Side-chain variation in an antibody Fv against a phage tail assembly protein

A protein surface rich in arginine and small polar residues poses an awkward chemical problem, because a binder must compensate for the water it strips from each group it buries. The site examined here, on a phage tail assembly protein from Brevundimonas, was of this kind. All structures and binding outcomes were computed predictions, not measurements.

Target sequence: MSDDAQTAEKKRLTVNVPLDTAIMRGKQEIKSLTLRKPKGGALSGVKTVDLLNLDLVAASKVVPRISSPRITAQEFLDMEAEDCVAVAGEVAAFLLQKRQKVEHGLEA

Starting Fv: VH: QVQLQESGAGLVKPSETLSLTCGVAGGSIRNYAWSWIRQPPGKGLEWIGEIFQGIVTNYNPSLKSRVTISVDTSKSQFSLKLSSVTAADTAVYYCARLPFGRMEPGEDDYWGQGTLVTVSS VL: DIQMTQSPSILSASVGDRVTITCRASQSVDDGLAWYQQKPGKAPTLVIYDADNLQSGVPSRFSGTESGTEFTLTISSLQPDDFATYYCQQVFSHPTTFGQGTKLEIK

Modelled complex:
């Protein structure tokens, strides 16, 4: 029971993504984004196949809905390409994340 | 439903460290961002900081040199330490799980009931 | 830091009145703004999220609007339970910041 949160819930609900190039917001630098796993509502108006294919326009619609600090679609699209791909990749990873099984005998 | 409860000493001497613990019931502590907020008597709310995934901290720059937030997942608790306190740190302290990103329908914030900490000689 | 300025600081009104409370951000916060209600001795409770979405369980007489960096909380017909202090919070940038509060008092 004490370790069931680690074994029974294998899905990551959040991820922190460091940025190679900070997003500049006035005088502030955003050096990483924390993303939460999107629920179905956060994907509204966006095709999951586009997210899985790392379509940056599709990612630019979803990332603002799930990031902390929040960023705008334009801020996302103004990021360096390698940072855009890293962030979009983590969005895709959330969608591909299958609940890891906690099988009998797996820990035996 | 998630329930939060602050605990700790209600009286702290100047220059010492304020230490509070928030117990979390009814949910996993590891996978969320957990915040401390304070409210001086008769005044407004001030965000102190948060801890995310038990490791990543964001602190209010006005307090960051004095603030440590940590998680004890085995006890389902997260804690606040605020060093070198003065009378200006007298406040009601709340622990909370605040909104993160855009809220989904049916999501909620969760707050403890608050605990007054008085800094006095 | 993004400063959130609420007005008025104190608002006196009667049951049945339509009241508005305004919160202005010092720079763009997109729609990342929440409104909280706080009664004496209690923790704040969420009323409006993401500028204009009514939180579950909150009466429909509450609504939020935005125009640029100006955000408004409206209570269309004030009820006795609505006398409280209201805070806006921007959740767009770190550090997240609150307005200084608006105390809504019975006239």
């Amino acid at each position: 029971m004490s370790d069931d949160a680690q074994t029974a819930e294998k899905k990551r609900l959040t991820v922190n993504v460091p940025l190679d190039t900070a997003i500049m917001r006035g005088k502030q630098e955003i050096k990483s984004l924390t993303l939460r796993k999107p629920k179905g509502g956060a994907l509204s108006g966006v095709k999951t196949v586009d997210l899985l294919n790392l379509d940056l326009v599709a990612a630019s619609k979803v990332v603002p809905r799930i990031s902390s600090p929040r960023i705008t679609a334009q801020e996302f699209l103004d990021m360096e390409a390698e940072d855009c791909v890293a962030v979009a990749g983590e969005v895709a990873a959330f969608l591909l994340q299958k609940r890891q099984k906690v099988e009998h005998g797996l820990e035996a | 439903q998630v329930q939060l409860q602050e605990s700790g000493a209600g009286l702290v001497k100047p220059s010492e460290t304020l230490s509070l613990t928030c117990g979390v019931a009814g949910g996993s502590i590891r996978n969320y961002a957990w915040s401390w907020i304070r409210q001086p008597p008769g005044k407004g709310l001030e965000w102190i900081g948060e801890i995310f995934q038990g490791i990543v901290t964001n602190y209010n720059p006005s307090l960051k040199s004095r603030v440590t937030i940590s998680v004890d997942t085995s006890k389902s608790q997260f804690s606040l330490k605020l060093s070198s306190v003065t009378a200006a740190d007298t406040a009601v302290y709340y622990c909370a799980r605040l909104p993160f990103g855009r809220m989904e329908p049916g999501e909620d914030d969760y707050w403890g009931q608050g605990t007054l900490v008085t800094v006095s000689s | 830091d993004i400063q959130m300025t609420q007005s008025p600081s104190i608002l006196s009104a009667s049951v049945g009145d339509r009241v508005t409370i305004t919160c202005r951000a010092s720079q763009s916060v997109d729609d990342g703004l929440a409104w909280y209600q706080q009664k004496p001795g209690k923790a704040p409770t969420l009323v409006i999220y993401d500028a204009d979405n009514l939180q579950s369980g909150v009466p429909s007489r509450f609504s939020g609007t935005e125009s640029g960096t100006e955000f408004t909380l409206t209570i269309s017909s004030l009820q006795p339970d609505d006398f409280a202090t209201y805070y806006c919070q921007q959740v767009f940038s770190h550090p997240t910041t609150f307005g200084q509060g608006t105390k809504l008092e019975i006239k």

Binder residues are marked HC (heavy chain) or LC (light chain) and numbered sequentially along each chain; unmarked residues belong to the target. Each candidate was compared with the template, the best design up to that point.

1. LC Phe92→Arg replaced a CDR-L3 ring that lay against Arg25, Arg70 and Thr72. The predicted verdict was strongly detrimental. No reliable binding mode emerged, plausibly because aromatic packing had been exchanged for a charge between two arginines.

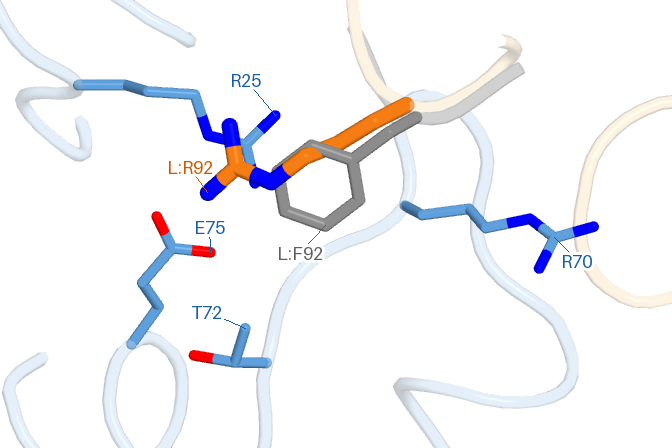
LC Phe92→Arg is overlaid on the template's pose near Arg25, Arg70 and Thr72, with the old side chain gray, the new orange and target residues blue. These views use one predicted model apiece and draw its polar contacts as dashes; the discussion ignores those that don't recur across predictions.

2. HC Arg102→Tyr altered a CDR-H3 residue that rested on Arg65 and hydrogen-bonded through its backbone to Arg36 and Arg65. Predicted binding fell sharply. The complex could not be modelled with confidence; a rigid ring may not fit where the flexible arginine lay.

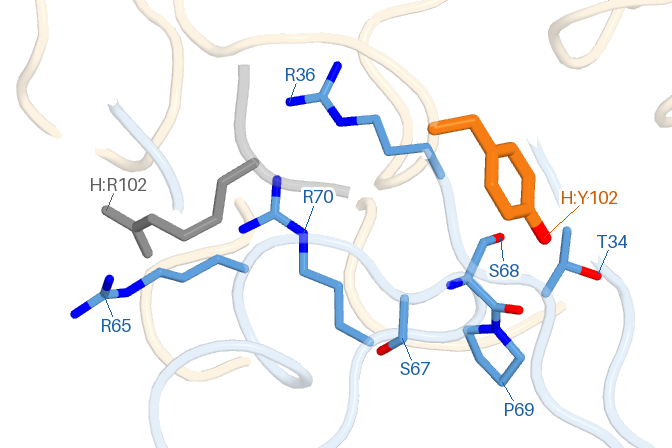
HC Arg102→Tyr is overlaid near Arg36, Arg65 and Arg70.

3. HC Ile55→Glu changed a CDR-H2 residue with no persistent target contact. The candidate was predicted to bind more tightly and became the template. The glutamate also lacked a steady partner, but HC Val56 now met Asn16, and HC Phe100 replaced HC Phe52 against Thr14. The benefit may have come from this repacking or from adding negative charge near a basic site.

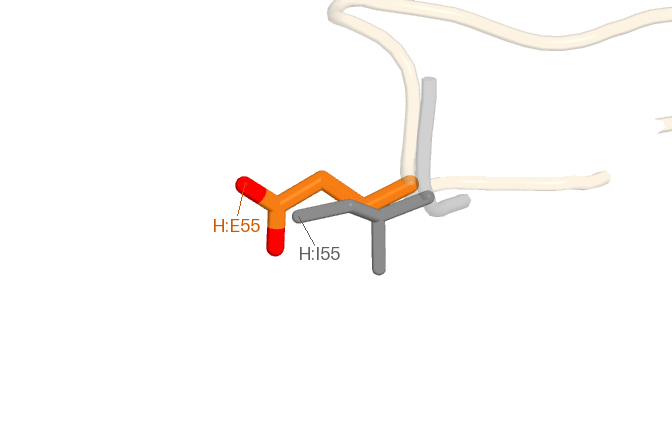
HC Ile55→Glu is shown with no target residue near enough to draw.

4. HC Asn31→Gly removed a CDR-H1 side chain that touched Leu13 and hydrogen-bonded to its backbone. The computed verdict was beneficial, and the mutation was retained. Glycine only grazed Leu13, while HC Phe100 reached Ile66 and HC Glu104 stopped packing against Lys39. These contacts did not readily explain the gain.

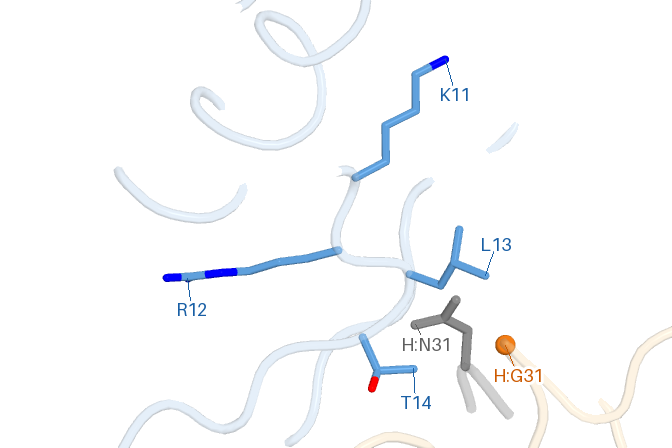
HC Asn31→Gly is shown beside Lys11, Arg12, Leu13 and Thr14.

5. LC His94→Arg replaced a CDR-L3 residue that hydrogen-bonded to Ser68, lay against Pro69 and bonded through its backbone to Gln28. Modelled binding dropped steeply. The pose shifted and the arginine found no lasting partner, suggesting that histidine's particular fit had helped position the Fv.

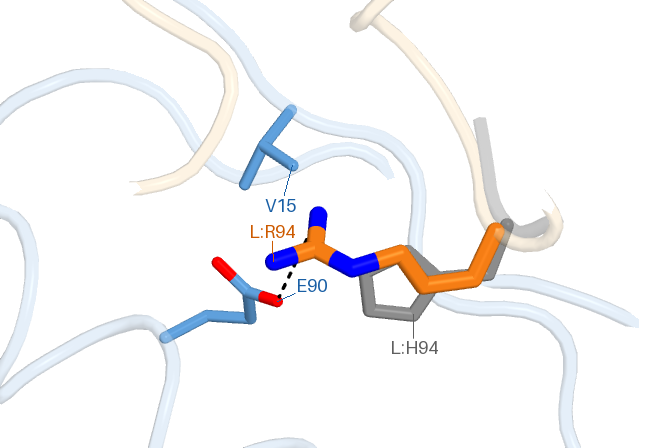
LC His94→Arg is shown near Val15 and Glu90, with the template overlaid on the candidate's pose.

6. LC His94→Tyr put a larger ring in place of the imidazole adjoining Ser68 and Pro69. The candidate was expected to bind far more loosely than the template. Its placement was uncertain, which suggested that aromaticity could not substitute for histidine's size and hydrogen-bonding geometry.

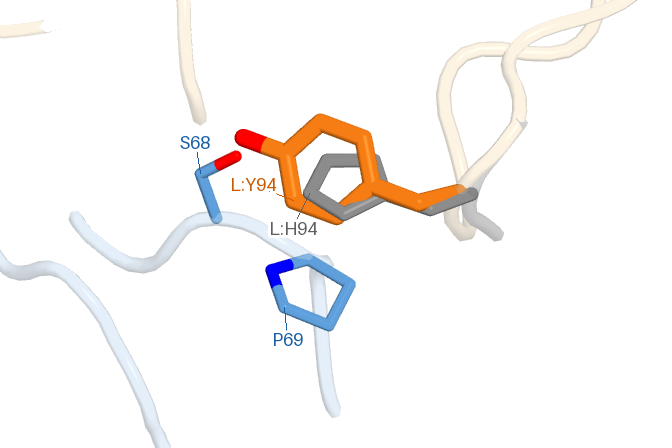
LC His94→Tyr is overlaid beside Ser68 and Pro69.

7. HC Gly101→Arg added a side chain where the CDR-H3 backbone hydrogen-bonded to Arg70. The prediction was heavily unfavorable. No dependable complex was obtained, probably because the arginine crowded this close approach and repelled Arg70.

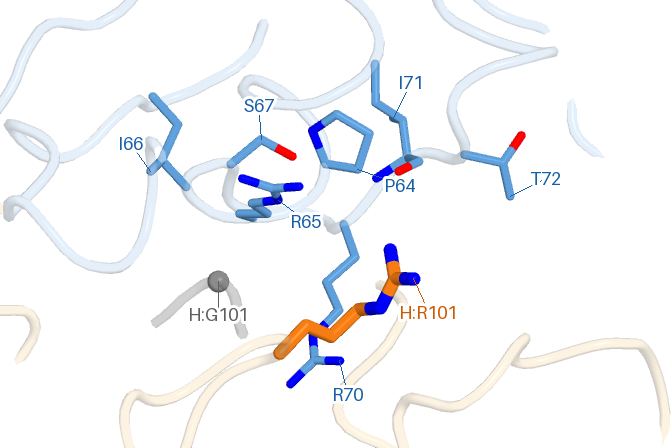
HC Gly101→Arg is overlaid near Pro64, Arg65 and Arg70.

8. HC Arg102→Gly deleted the side chain that lay along Arg65. Computed binding went down greatly, and no convincing pose remained. Although glycine can make the same backbone hydrogen bonds, it probably sacrificed packing and loosened the loop that presented them.

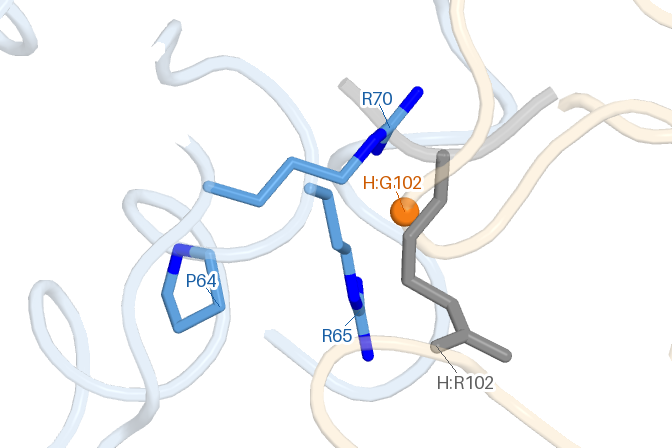
HC Arg102→Gly is shown with Pro64, Arg65 and Arg70.

9. LC Asp31→Trp replaced a CDR-L1 carboxylate that only brushed Arg70 in the template, having formed a salt bridge with it in the starting Fv. Much looser binding was predicted. The Fv could not be placed reliably, perhaps because bulk had displaced a complementary charge.

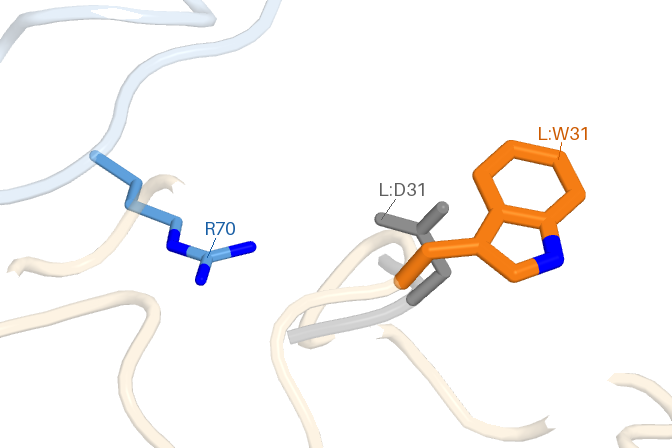
LC Asp31→Trp is overlaid beside Arg70.

10. LC Asp30→Tyr changed the neighboring aspartate, which made marginal contact with Thr72. The modelled effect was severely detrimental, with no well-defined binding mode. So slight a contact did not explain this, although lost negative charge or added bulk might.

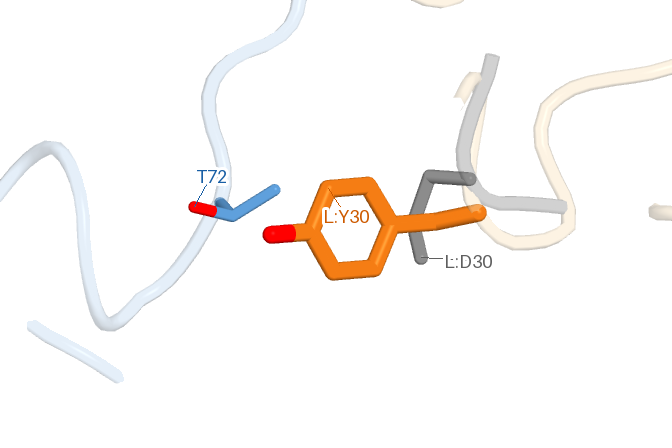
LC Asp30→Tyr is overlaid beside Thr72.

11. LC Gly32→Lys lengthened a CDR-L1 residue that scarcely reached Arg70. Predicted binding declined drastically. No trustworthy pose was found, consistent with a long cationic side chain obstructing or repelling Arg70.

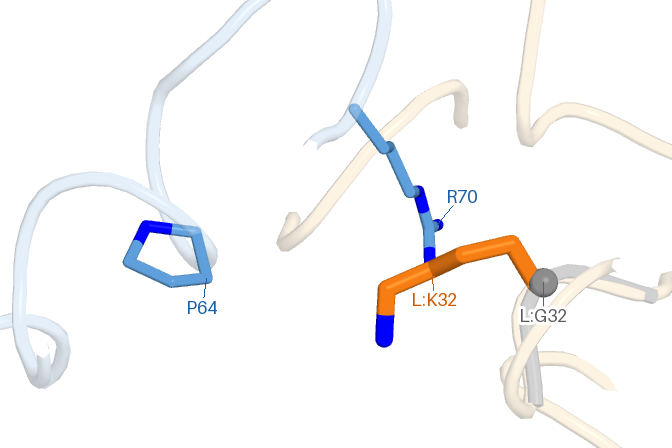
LC Gly32→Lys is overlaid near Pro64 and Arg70.

12. HC Glu107→Trp replaced a CDR-H3 carboxylate that formed a salt bridge with Arg36. The candidate was computed to be a much weaker binder than the template. Its orientation was unresolved; a large neutral ring presumably suited the basic patch of Arg36 and Lys39 less well than an acid.

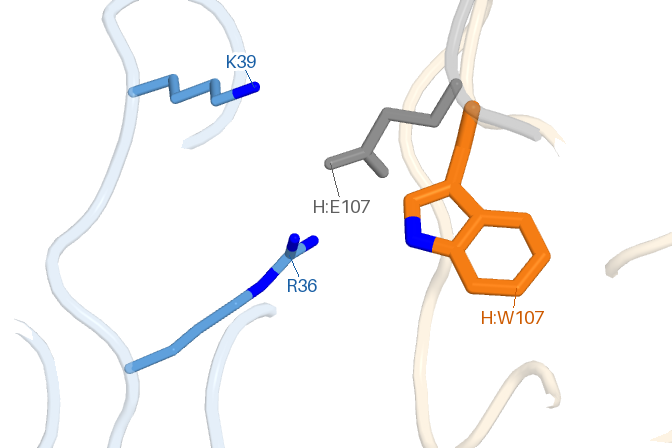
HC Glu107→Trp is overlaid near Arg36 and Lys39.

13. LC Phe92→Glu substituted an acid for the ring contacting Arg25, Arg70 and Thr72. The predicted verdict was strongly detrimental, and no credible complex emerged. Since charges of both signs had fared badly, this position probably depended on a broad nonpolar face for packing.

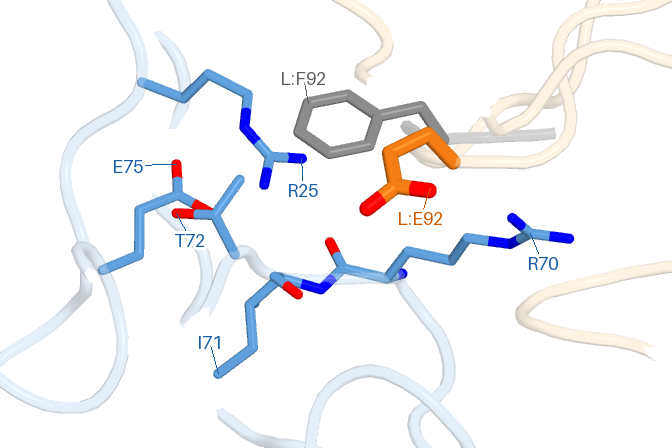
LC Phe92→Glu is overlaid among Arg25, Arg70, Thr72 and Glu75.

14. LC Val91→Gly truncated a CDR-L3 residue in glancing contact with Arg70. Modelled binding went down. The glancing contact persisted and LC Asp31 regained its salt bridge to Arg70, while HC Phe100 left Ile66. Valine may have served mainly to support the loop carrying LC Phe92 and LC His94.

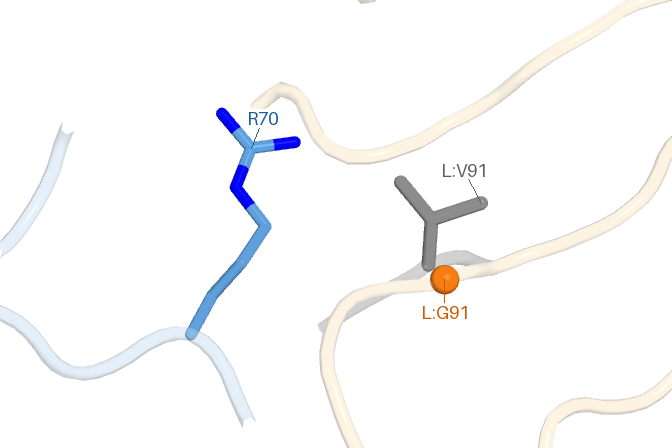
LC Val91→Gly is shown beside Arg70.

15. HC Phe52→Ile exchanged a CDR-H2 ring resting on Thr34 for a smaller, branched side chain. The candidate was predicted to bind far more tightly and became the template. Isoleucine contacted both Thr14 and Thr34, and HC Arg30 met Leu13, although HC Phe100 lost Ile66 and HC Glu107 lost its salt bridge to Arg36. The compact residue probably fitted the target's strands more closely.

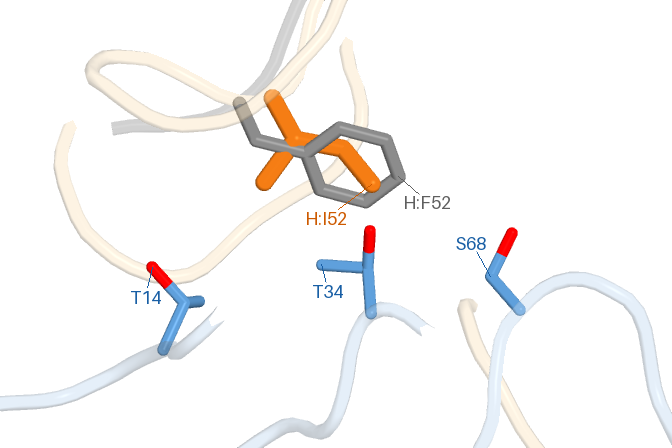
HC Phe52→Ile is shown with Thr14, Thr34 and Ser68.

16. HC Glu107→Arg reversed the charge of a residue that now had no stable target contact. Expected binding fell steeply, and the Fv could not be positioned with confidence. Together with the tryptophan result, this suggested that negative charge near Arg36 and Lys39 mattered even without a fixed salt bridge.

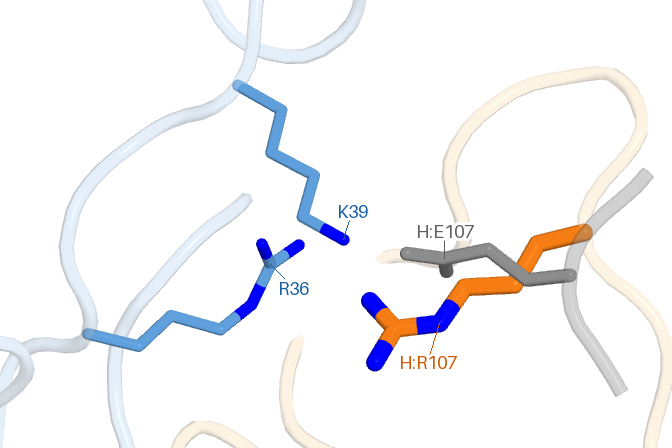
HC Glu107→Arg is shown near Arg36 and Lys39.

17. HC Phe100→Trp enlarged the CDR-H3 ring lying across Thr14, Thr34, Leu35, Arg36, Ser67 and Ser68. Predicted binding was on par with the template, which was kept. Tryptophan preserved the backbone hydrogen bond to Arg36 and all the packing except that on Ser67, while LC Asp31 formed a salt bridge with Arg70. Either ring apparently covered this surface adequately.

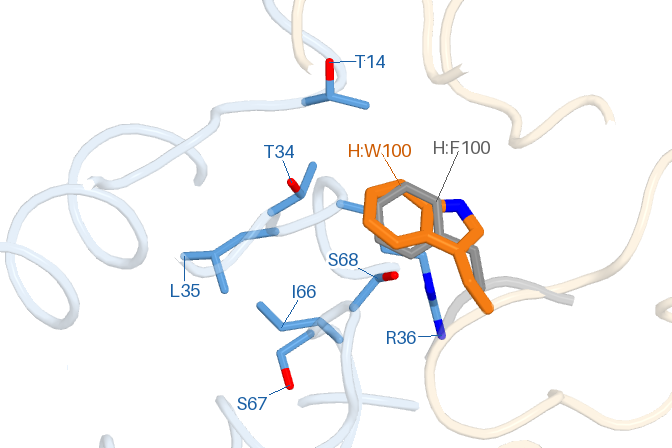
HC Phe100→Trp is shown with Thr14, Thr34, Leu35, Arg36 and Ser68.

The best design overall combined HC Asn31→Gly, HC Phe52→Ile and HC Ile55→Glu. It had a confidently modelled interface and was predicted to bind far better than the starting Fv.

Final Fv: VH: QVQLQESGAGLVKPSETLSLTCGVAGGSIRGYAWSWIRQPPGKGLEWIGEIIQGEVTNYNPSLKSRVTISVDTSKSQFSLKLSSVTAADTAVYYCARLPFGRMEPGEDDYWGQGTLVTVSS VL: DIQMTQSPSILSASVGDRVTITCRASQSVDDGLAWYQQKPGKAPTLVIYDADNLQSGVPSRFSGTESGTEFTLTISSLQPDDFATYYCQQVFSHPTTFGQGTKLEIK

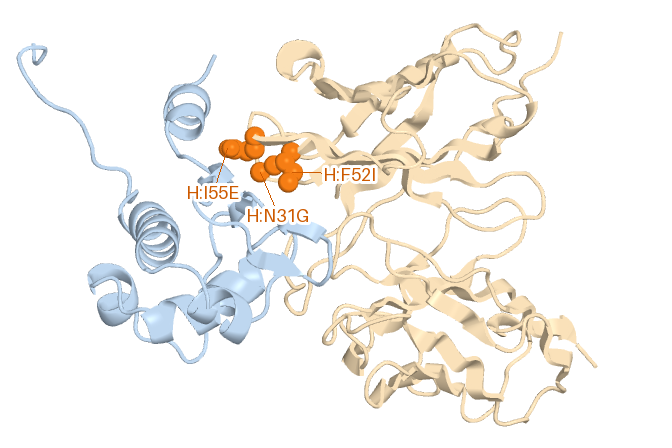
The final complex is shown with the target pale blue, the binder pale orange and the mutated side chains as orange spheres.

At the center of this site, the predictions favored an aromatic residue, phenylalanine or tryptophan, at HC position 100, followed by HC Gly101 and HC Arg102, whose backbones engaged Arg70, Arg36 and Arg65. On the light chain they favored the ring of LC Phe92 against Arg25 and Arg70, the imidazole of LC His94 against Ser68 and Pro69, and valine over glycine at LC position 91.

Around this core, the predictions favored keeping the acids LC Asp30, LC Asp31 and HC Glu107, along with the minimal LC Gly32. LC Asp50 formed a salt bridge with Arg70 but was never varied. Toward the target's strands, they favored glycine at HC position 31, a compact hydrophobe at HC position 52 and glutamate at HC position 55, which in the final model hydrogen-bonded to Thr14 and the backbone of Asn16. They disfavored new positive charge near the target's arginines, bulky rings in place of the acids, and either charge in place of LC Phe92.